Scientist: The target is a bacterial ChrR cupin-like domain protein, with this sequence: MTSQKEHKEFHSVDMDDEGWHSPPGYPLEIEQKILAGSLDENHMTGNRTRLLRFKPGAYTTMPFVHDYWEEVYLISGDLVVGGADDAQRASSFSSNTYACRPPGVYHGPFRSETGCLLLEFHYYSGPPAL

The starting binder is a nanobody: QVQLVESGGGVVQPGRSLRLSCAASGFTASINSMGWYRQAPGKQRELVARIFILLSKTNYADSVKGRFTISRDNSKNTMYLQMNSLKPEDTAVYYCAALVAPSPTTGEYHWGQGTQVTVSS

Computed backbone of the complex, before any changes:
Amino acid sequence: MTSQKEHKEFHSVDMDDEGWHSPPGYPLEIEQKILAGSLDENHMTGNRTRLLRFKPGAYTTMPFVHDYWEEVYLISGDLVVGGADDAQRASSFSSNTYACRPPGVYHGPFRSETGCLLLEFHYYSGPPAL
Amino acid sequence: QVQLVESGGGVVQPGRSLRLSCAASGFTASINSMGWYRQAPGKQRELVARIFILLSKTNYADSVKGRFTISRDNSKNTMYLQMNSLKPEDTAVYYCAALVAPSPTTGEYHWGQGTQVTVSS
């Protein structure tokens, strides 16, 4: 329990401040803003809540994978999954779309034609105790 | 079932090298990543090095970057950890781990029994 979220009551999130940055391994057109928490991937602990924002036309070329749980809610915009080089099997999604991914699940690649906003939760189920 | 067997641990002097091996058997097609974790007495188990197999994505702990290298034999379900320039702080039990996924309810690590690495003068 080394990474704990701080108590935060209702507050406005500033969508236009300098808190937006591209996560490691993402193109510049995809940015995150951390709302709460953090992960300690070295110890397989923690939890993180973030916004992830695609600018219009943003895309990734490779699938993603990680060892933590991920839940994703598409707040607004469009998200296209797969099919970047195989045009035949792309799936398109819009607002009010949800995914829950166990550790190790490969997902993506992703693109957004008009841009999109995602709410994401990342967490470990619990580390081995000493 | 996935089974993991570590080998290559031992006692060495600072500055020397060791190479750990991890052989995976059983339903190995379900393994999405393999890695090395270590646990020193009184400390939490921590990542040393990990590879996600399909993408060949690797991660290293900052404390071992430039000294340790994870690799796999393409023709076998065997993973290696080359440990160079060993320091007393590297003393720990080293565990091979495989992330078996996807599961609708769990994506969990499977662990080997561990191999002791002791770096002492």

How does it sit on the target?

Colleague: The structures are modeled, so every pose and binding effect here is a prediction, not a measurement. Numbering runs sequentially along each chain, without an antibody scheme.

The nanobody rests mainly on target loops. In CDR2, Arg50 forms salt bridges with target Glu41 and Asp67, while Phe52 lies against target Val65, His66 and Asp67. Asn32 in CDR1 hydrogen-bonds to the backbone of target Gly104, and Tyr109 in CDR3 to target Asp67. The framework meets target Asn42, His43 and Met44.

Scientist: What happens with Phe52→Val in CDR2 and Thr105→Met in CDR3?

Colleague: This mutant is predicted to bind worse. Valine probably cannot cover target Val65, His66 and Asp67 as the ring does, while binder Thr105 has no lasting contact to lose. The mutant has no reliable pose, so its new contacts are unknown.

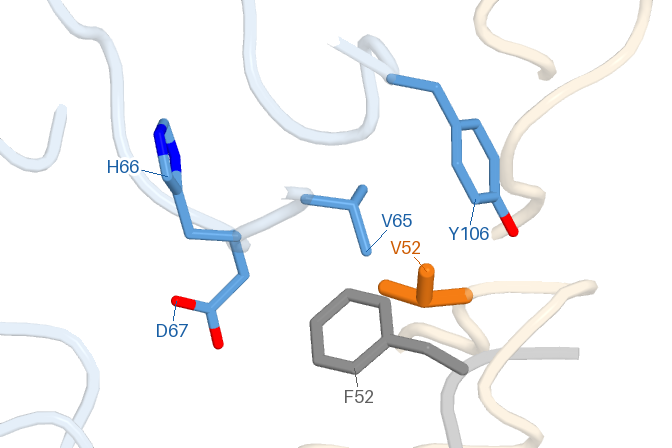
Phe52→Val beside target Val65, His66, Asp67 and Tyr106, with the old side chain gray, the new one orange and target residues blue. Dashes in these pictures mark polar contacts in a single prediction; the text counts only contacts that most of the models share.

Scientist: And Asn32→Ser in CDR1 with Gly107→Val in CDR3?

Colleague: Predicted affinity is lower than for the starting design. Serine may be too short to reach the backbone of target Gly104, and valine adds branching where glycine only grazes target Pro102 and Pro103. With the pose uncertain, either could be responsible.

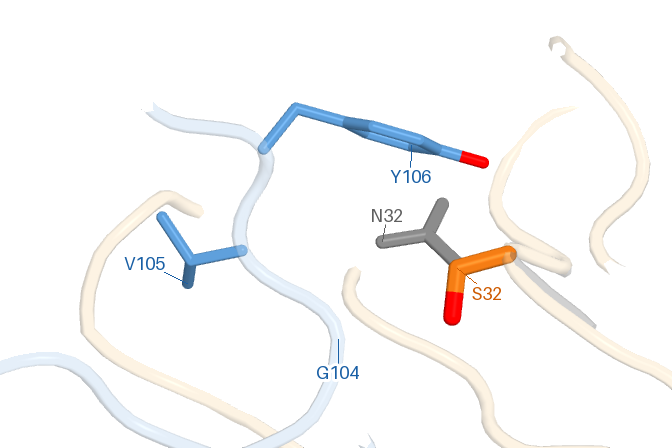
Asn32→Ser, overlaid on the earlier pose, near target Gly104, Val105 and Tyr106.

Scientist: What about Arg50→Asn with Gly107→Pro?

Colleague: The pair is predicted to diminish binding. Neutral asparagine cannot replace arginine's salt bridges to target Glu41 and Asp67, which is a plausible cost. No dependable pose shows what the proline does.

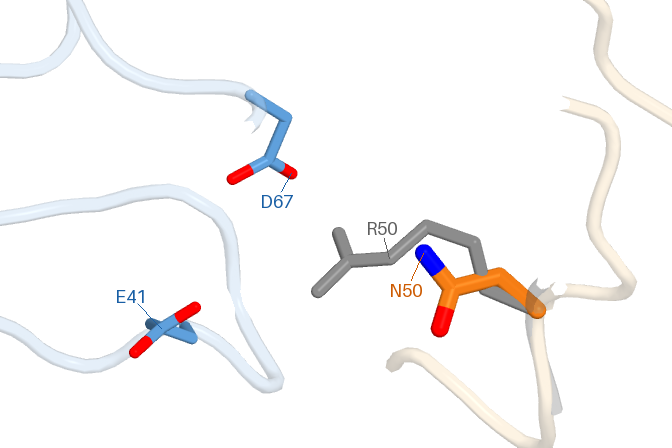
Arg50→Asn, overlaid on the earlier pose, near target Glu41 and Asp67.

Scientist: Suppose those positions take Arg50→Ala and Gly107→Trp.

Colleague: That mutant is also predicted to bind worse, and its placement is unclear. Alanine removes the positive charge facing the target's acidic residues, and tryptophan may crowd target Pro102 and Pro103. The starting design remains the best design so far.

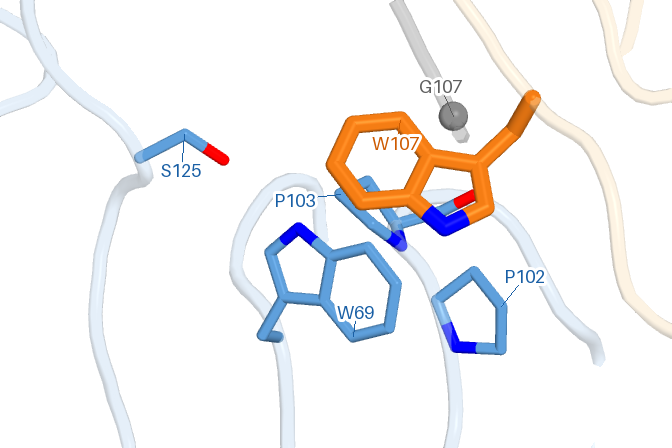
Gly107→Trp, overlaid on the earlier pose, near target Trp69, Pro102, Pro103 and Ser125.

Scientist: How about Phe52→Trp with Gly107→Pro?

Colleague: Together they are predicted to boost binding, and both carry forward. Tryptophan keeps the contacts with target Val65, His66 and Asp67 and extends to Gly104, spanning two loops. Proline settles against target Pro102 and Pro103, which glycine only brushes, and may stiffen CDR3. Either could supply the gain, which comes despite binder Lys57 losing its hydrogen bond to the backbone of target Val65.

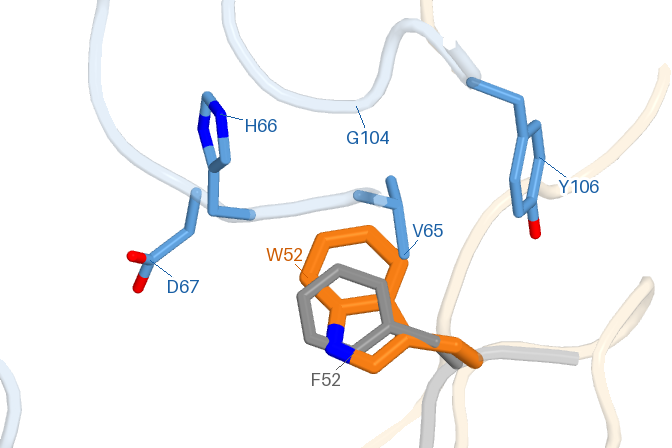
Phe52→Trp beside target Val65, His66, Asp67, Gly104 and Tyr106.

Scientist: From there, what do Trp52→Ser and Leu54→Tyr do in CDR2?

Colleague: Predicted affinity is much lower. Serine offers little to replace tryptophan's broad contact surface. Binder Leu54 lies against target Tyr106 and hydrogen-bonds to it through its own backbone, an arrangement a bulkier tyrosine might disturb. No trustworthy pose is available to check either idea.

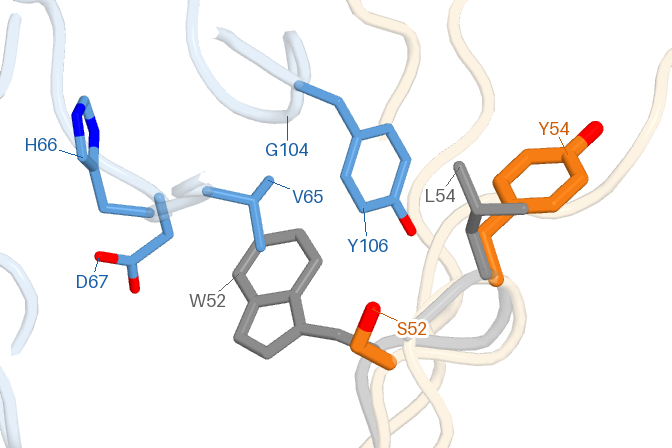
Trp52→Ser and Leu54→Tyr, overlaid on the earlier pose, near target Val65, His66, Asp67, Gly104 and Tyr106.

Scientist: And Trp52→Phe with Pro107→Val?

Colleague: This mutant is predicted to bind far worse than the best design so far, and it finds no convincing pose. The smaller ring probably gives up the reach to target Gly104, while valine lacks the rigid ring that rests on target Pro102 and Pro103. Binder Trp52 and Pro107 stay.

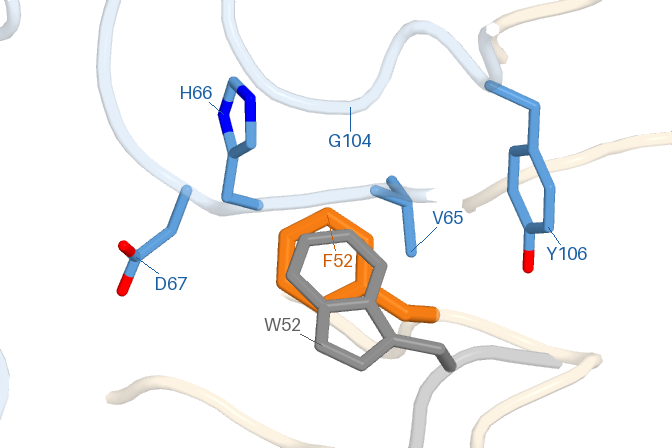
Trp52→Phe beside target Val65, His66, Asp67, Gly104 and Tyr106.

Scientist: What about Arg50→Lys, with Ala101→Met in CDR3?

Colleague: Predicted affinity is higher, making this the best design so far. Lysine keeps the salt bridge to target Asp67, though without arginine's packing against it. Methionine touches target Gly104, as alanine does. Elsewhere, binder Tyr109 regains contact with target Met44 and a hydrogen bond to Asp67, while binder Asn32 and Trp111 lose hydrogen bonds. These trades do not clearly explain the gain.

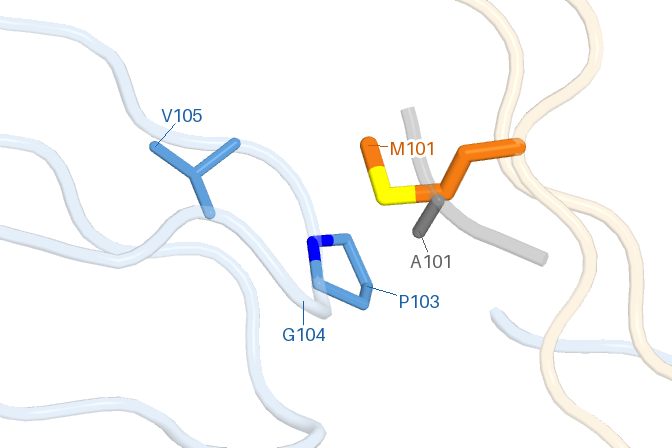
Ala101→Met beside target Pro103, Gly104 and Val105.

Scientist: With those kept, what follows from Ile53→Val in CDR2 and Tyr109→Arg in CDR3?

Colleague: They are predicted to diminish binding. Either residue at binder position 53 only skims target Tyr106. Arginine keeps contact with target Met44 and forms a salt bridge with Asp67, but loses tyrosine's contact with target Pro127 and its hydrogen bonds to the side chain and backbone of Asp67. A new charge pair may not repay the loss of a well-placed aromatic hydroxyl.

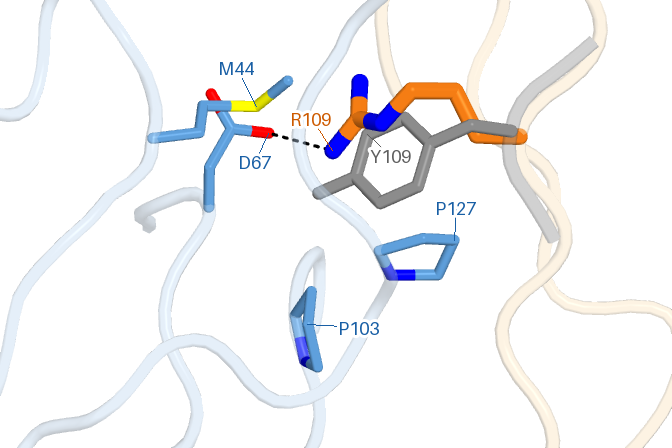
Tyr109→Arg beside target Met44, Asp67, Pro103 and Pro127.

Scientist: What if Ile53→Val comes with Lys50→Asp?

Colleague: The mutant is predicted to bind much worse and cannot be placed reliably. Aspartate puts a negative charge where lysine pairs with target Asp67, so repulsion is a likely cause, although the substitution is not seen alone.

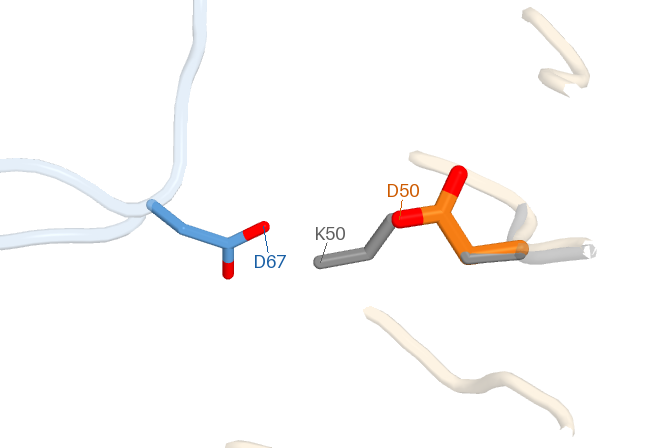
Lys50→Asp, overlaid on the earlier pose, near target Asp67.

Scientist: How do Asn32→Trp and Trp52→Arg fare?

Colleague: They are predicted to diminish binding sharply, leaving the pose unresolved. Tryptophan may be too large where asparagine hydrogen-bonds to target Gly104. Arginine might seem suited to nearby target Asp67, but it probably cannot reproduce the broad aromatic face of binder Trp52.

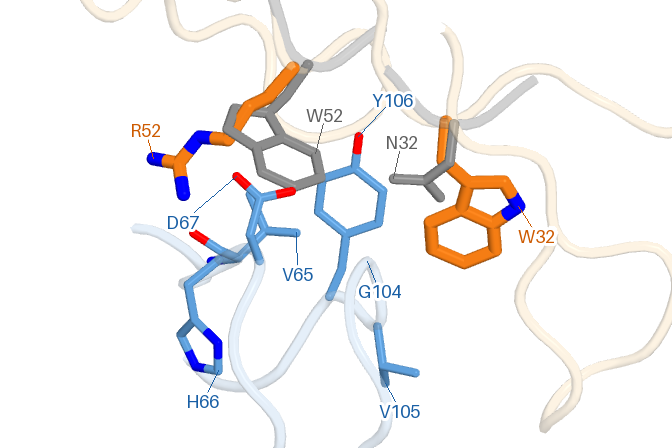
Trp52→Arg and Asn32→Trp, overlaid on the earlier pose, near target Val65, His66, Asp67, Gly104, Val105 and Tyr106.

Scientist: And Leu54→Pro with Pro107→Val?

Colleague: Predicted affinity is far lower. Proline at binder position 54 still touches target Tyr106, but the backbone hydrogen bond disappears, plausibly because proline has no amide hydrogen to donate. Valine keeps contact with target Pro103 but loses Pro102. Binder Tyr109 also loses its bond to the backbone of target Asp67, and new framework hydrogen bonds to target Pro128 and Ala129 apparently do not compensate.

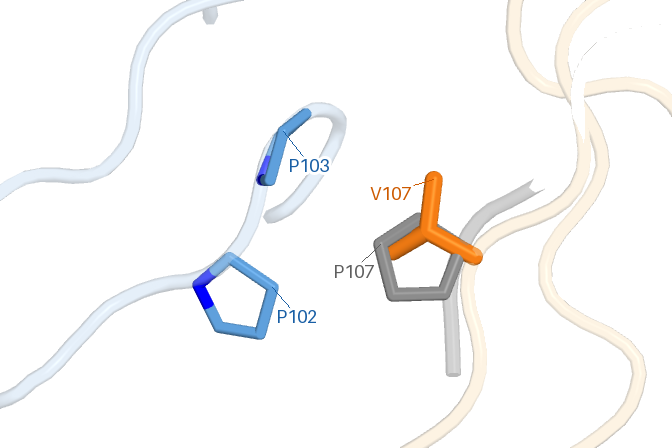
Pro107→Val beside target Pro102 and Pro103.

Scientist: What comes of Asn32→Asp with Lys50→Arg?

Colleague: This pair is predicted to bind far worse, with no clear pose. Arginine pairs with target Asp67 in earlier designs, so suspicion falls on the aspartate. It resembles asparagine in shape, but its charged side chain cannot donate a hydrogen bond to the backbone of target Gly104.

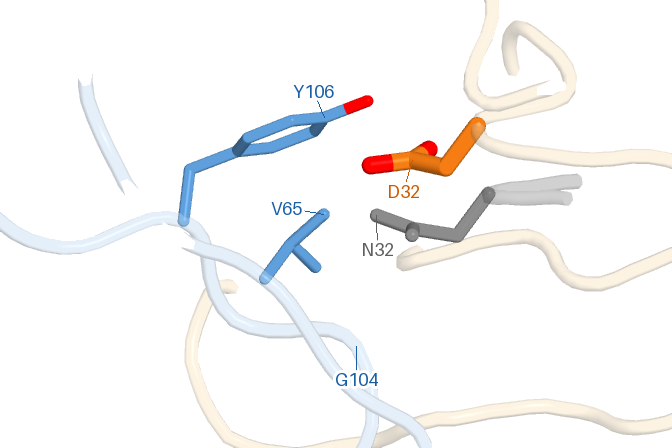
Asn32→Asp beside target Val65, Gly104 and Tyr106.

Scientist: Consider Trp52→Thr, with Leu99→Tyr in CDR3.

Colleague: Predicted affinity is much lower. Threonine would leave much of tryptophan's patch uncovered, and tyrosine may fit poorly where leucine meets target Pro103. Both are inferences from the old contacts, because the new arrangement is uncertain.

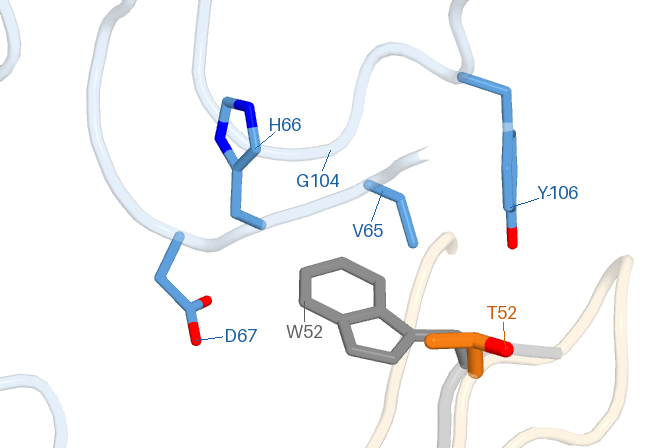
Trp52→Thr, overlaid on the earlier pose, near target Val65, His66, Asp67, Gly104 and Tyr106.

Scientist: What about Asn32→Met and Met101→Val?

Colleague: These substitutions are predicted to diminish binding greatly. Methionine at binder position 32 loses the hydrogen bond to target Gly104 and only grazes that residue and Tyr106. The shorter valine at 101 scarcely reaches target Pro103 and Gly104. Both thus loosen the hold on the same loop, which may explain the size of the loss.

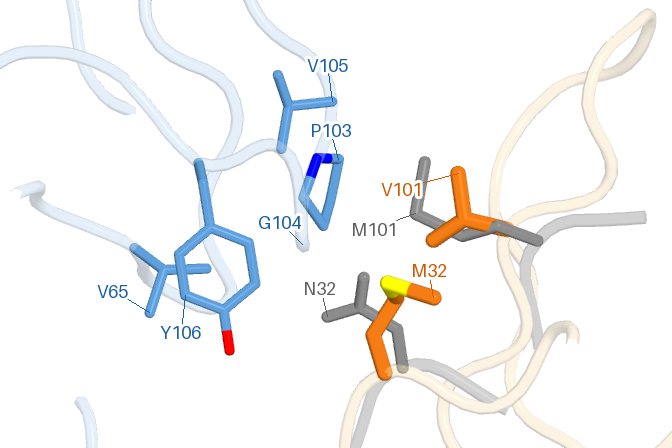
Asn32→Met and Met101→Val beside target Val65, Pro103, Gly104, Val105 and Tyr106.

Scientist: And Asn32→Asp combined with Trp52→Phe?

Colleague: The mutant is predicted to bind much worse. Each change looks conservative, but both original side chains engage target Gly104, one through a hydrogen bond and the other through its larger ring. Both contacts may be lost, though the pose is too doubtful to tell.

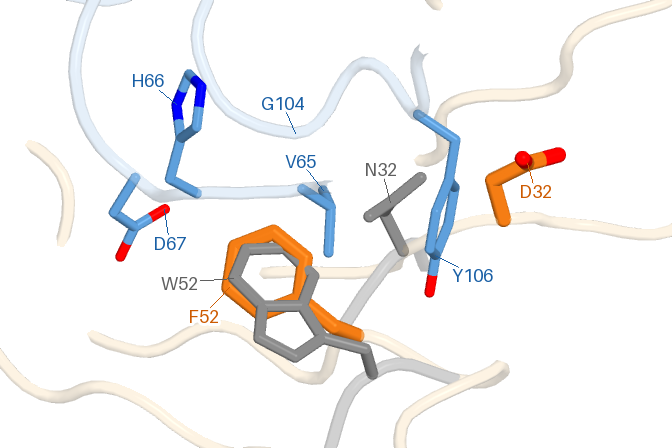
Trp52→Phe and Asn32→Asp beside target Val65, His66, Asp67, Gly104 and Tyr106.

Scientist: What happens with Lys57→Phe in CDR2 and Thr105→Asp in CDR3?

Colleague: This mutant is predicted to bind better, and both substitutions are kept. Where lysine merely brushes target Val65, phenylalanine nestles against Met62, Pro63, Val65 and Tyr106, a largely nonpolar target patch suited to a ring. Aspartate lightly touches target Pro102, where threonine has no regular partner, and binder Met101 gains contact with target Pro103. The phenylalanine seems the likelier contributor, but no mutant separates the two.

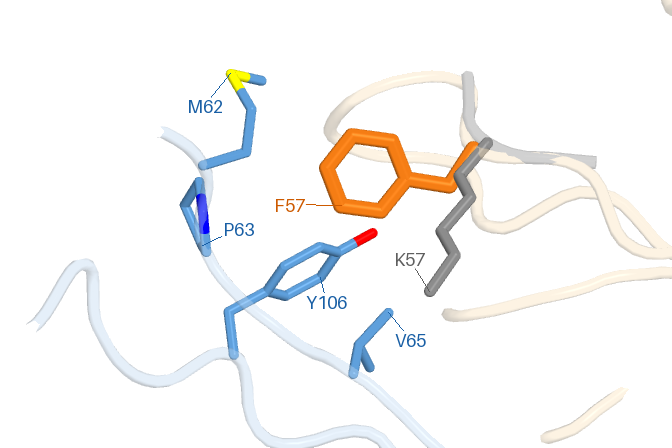
Lys57→Phe beside target Met62, Pro63, Val65 and Tyr106.

Scientist: Which design comes out best overall?

Colleague: That one, with predicted affinity far higher than at the start and a confidently modeled interface. It carries Arg50→Lys, Phe52→Trp, Lys57→Phe, Ala101→Met, Thr105→Asp and Gly107→Pro.

Its sequence is: QVQLVESGGGVVQPGRSLRLSCAASGFTASINSMGWYRQAPGKQRELVAKIWILLSFTNYADSVKGRFTISRDNSKNTMYLQMNSLKPEDTAVYYCAALVMPSPDTPEYHWGQGTQVTVSS

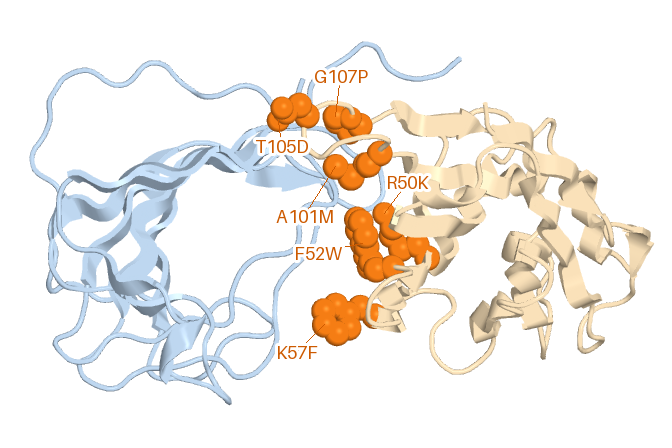
The whole final complex, with the target pale blue, the binder pale orange and side chains that differ from the start as orange spheres.

Scientist: So what does this target want from a binder?

Colleague: The substitutions come in pairs, so individual preferences are inferred. The predictions favor close packing across the target loops from Met62 to Asp67 and from Pro102 to Tyr106. On the binder, that means tryptophan at 52 and phenylalanine at 57 bridging both loops, with Leu99, Met101 and Pro107 gathered around target Pro103.

They also favor specific polar partners: a positive side chain at binder position 50 and tyrosine at 109 for target Asp67, asparagine at 32 for the backbone of target Gly104, and a backbone at 54 able to hydrogen-bond with target Tyr106.

The changes they disfavor in the binder are removing or reversing the charge at 50, shrinking or losing the ring at 52, replacing Asn32 even with similarly shaped aspartate, and placing proline at 54, valine at 107 or arginine at 109.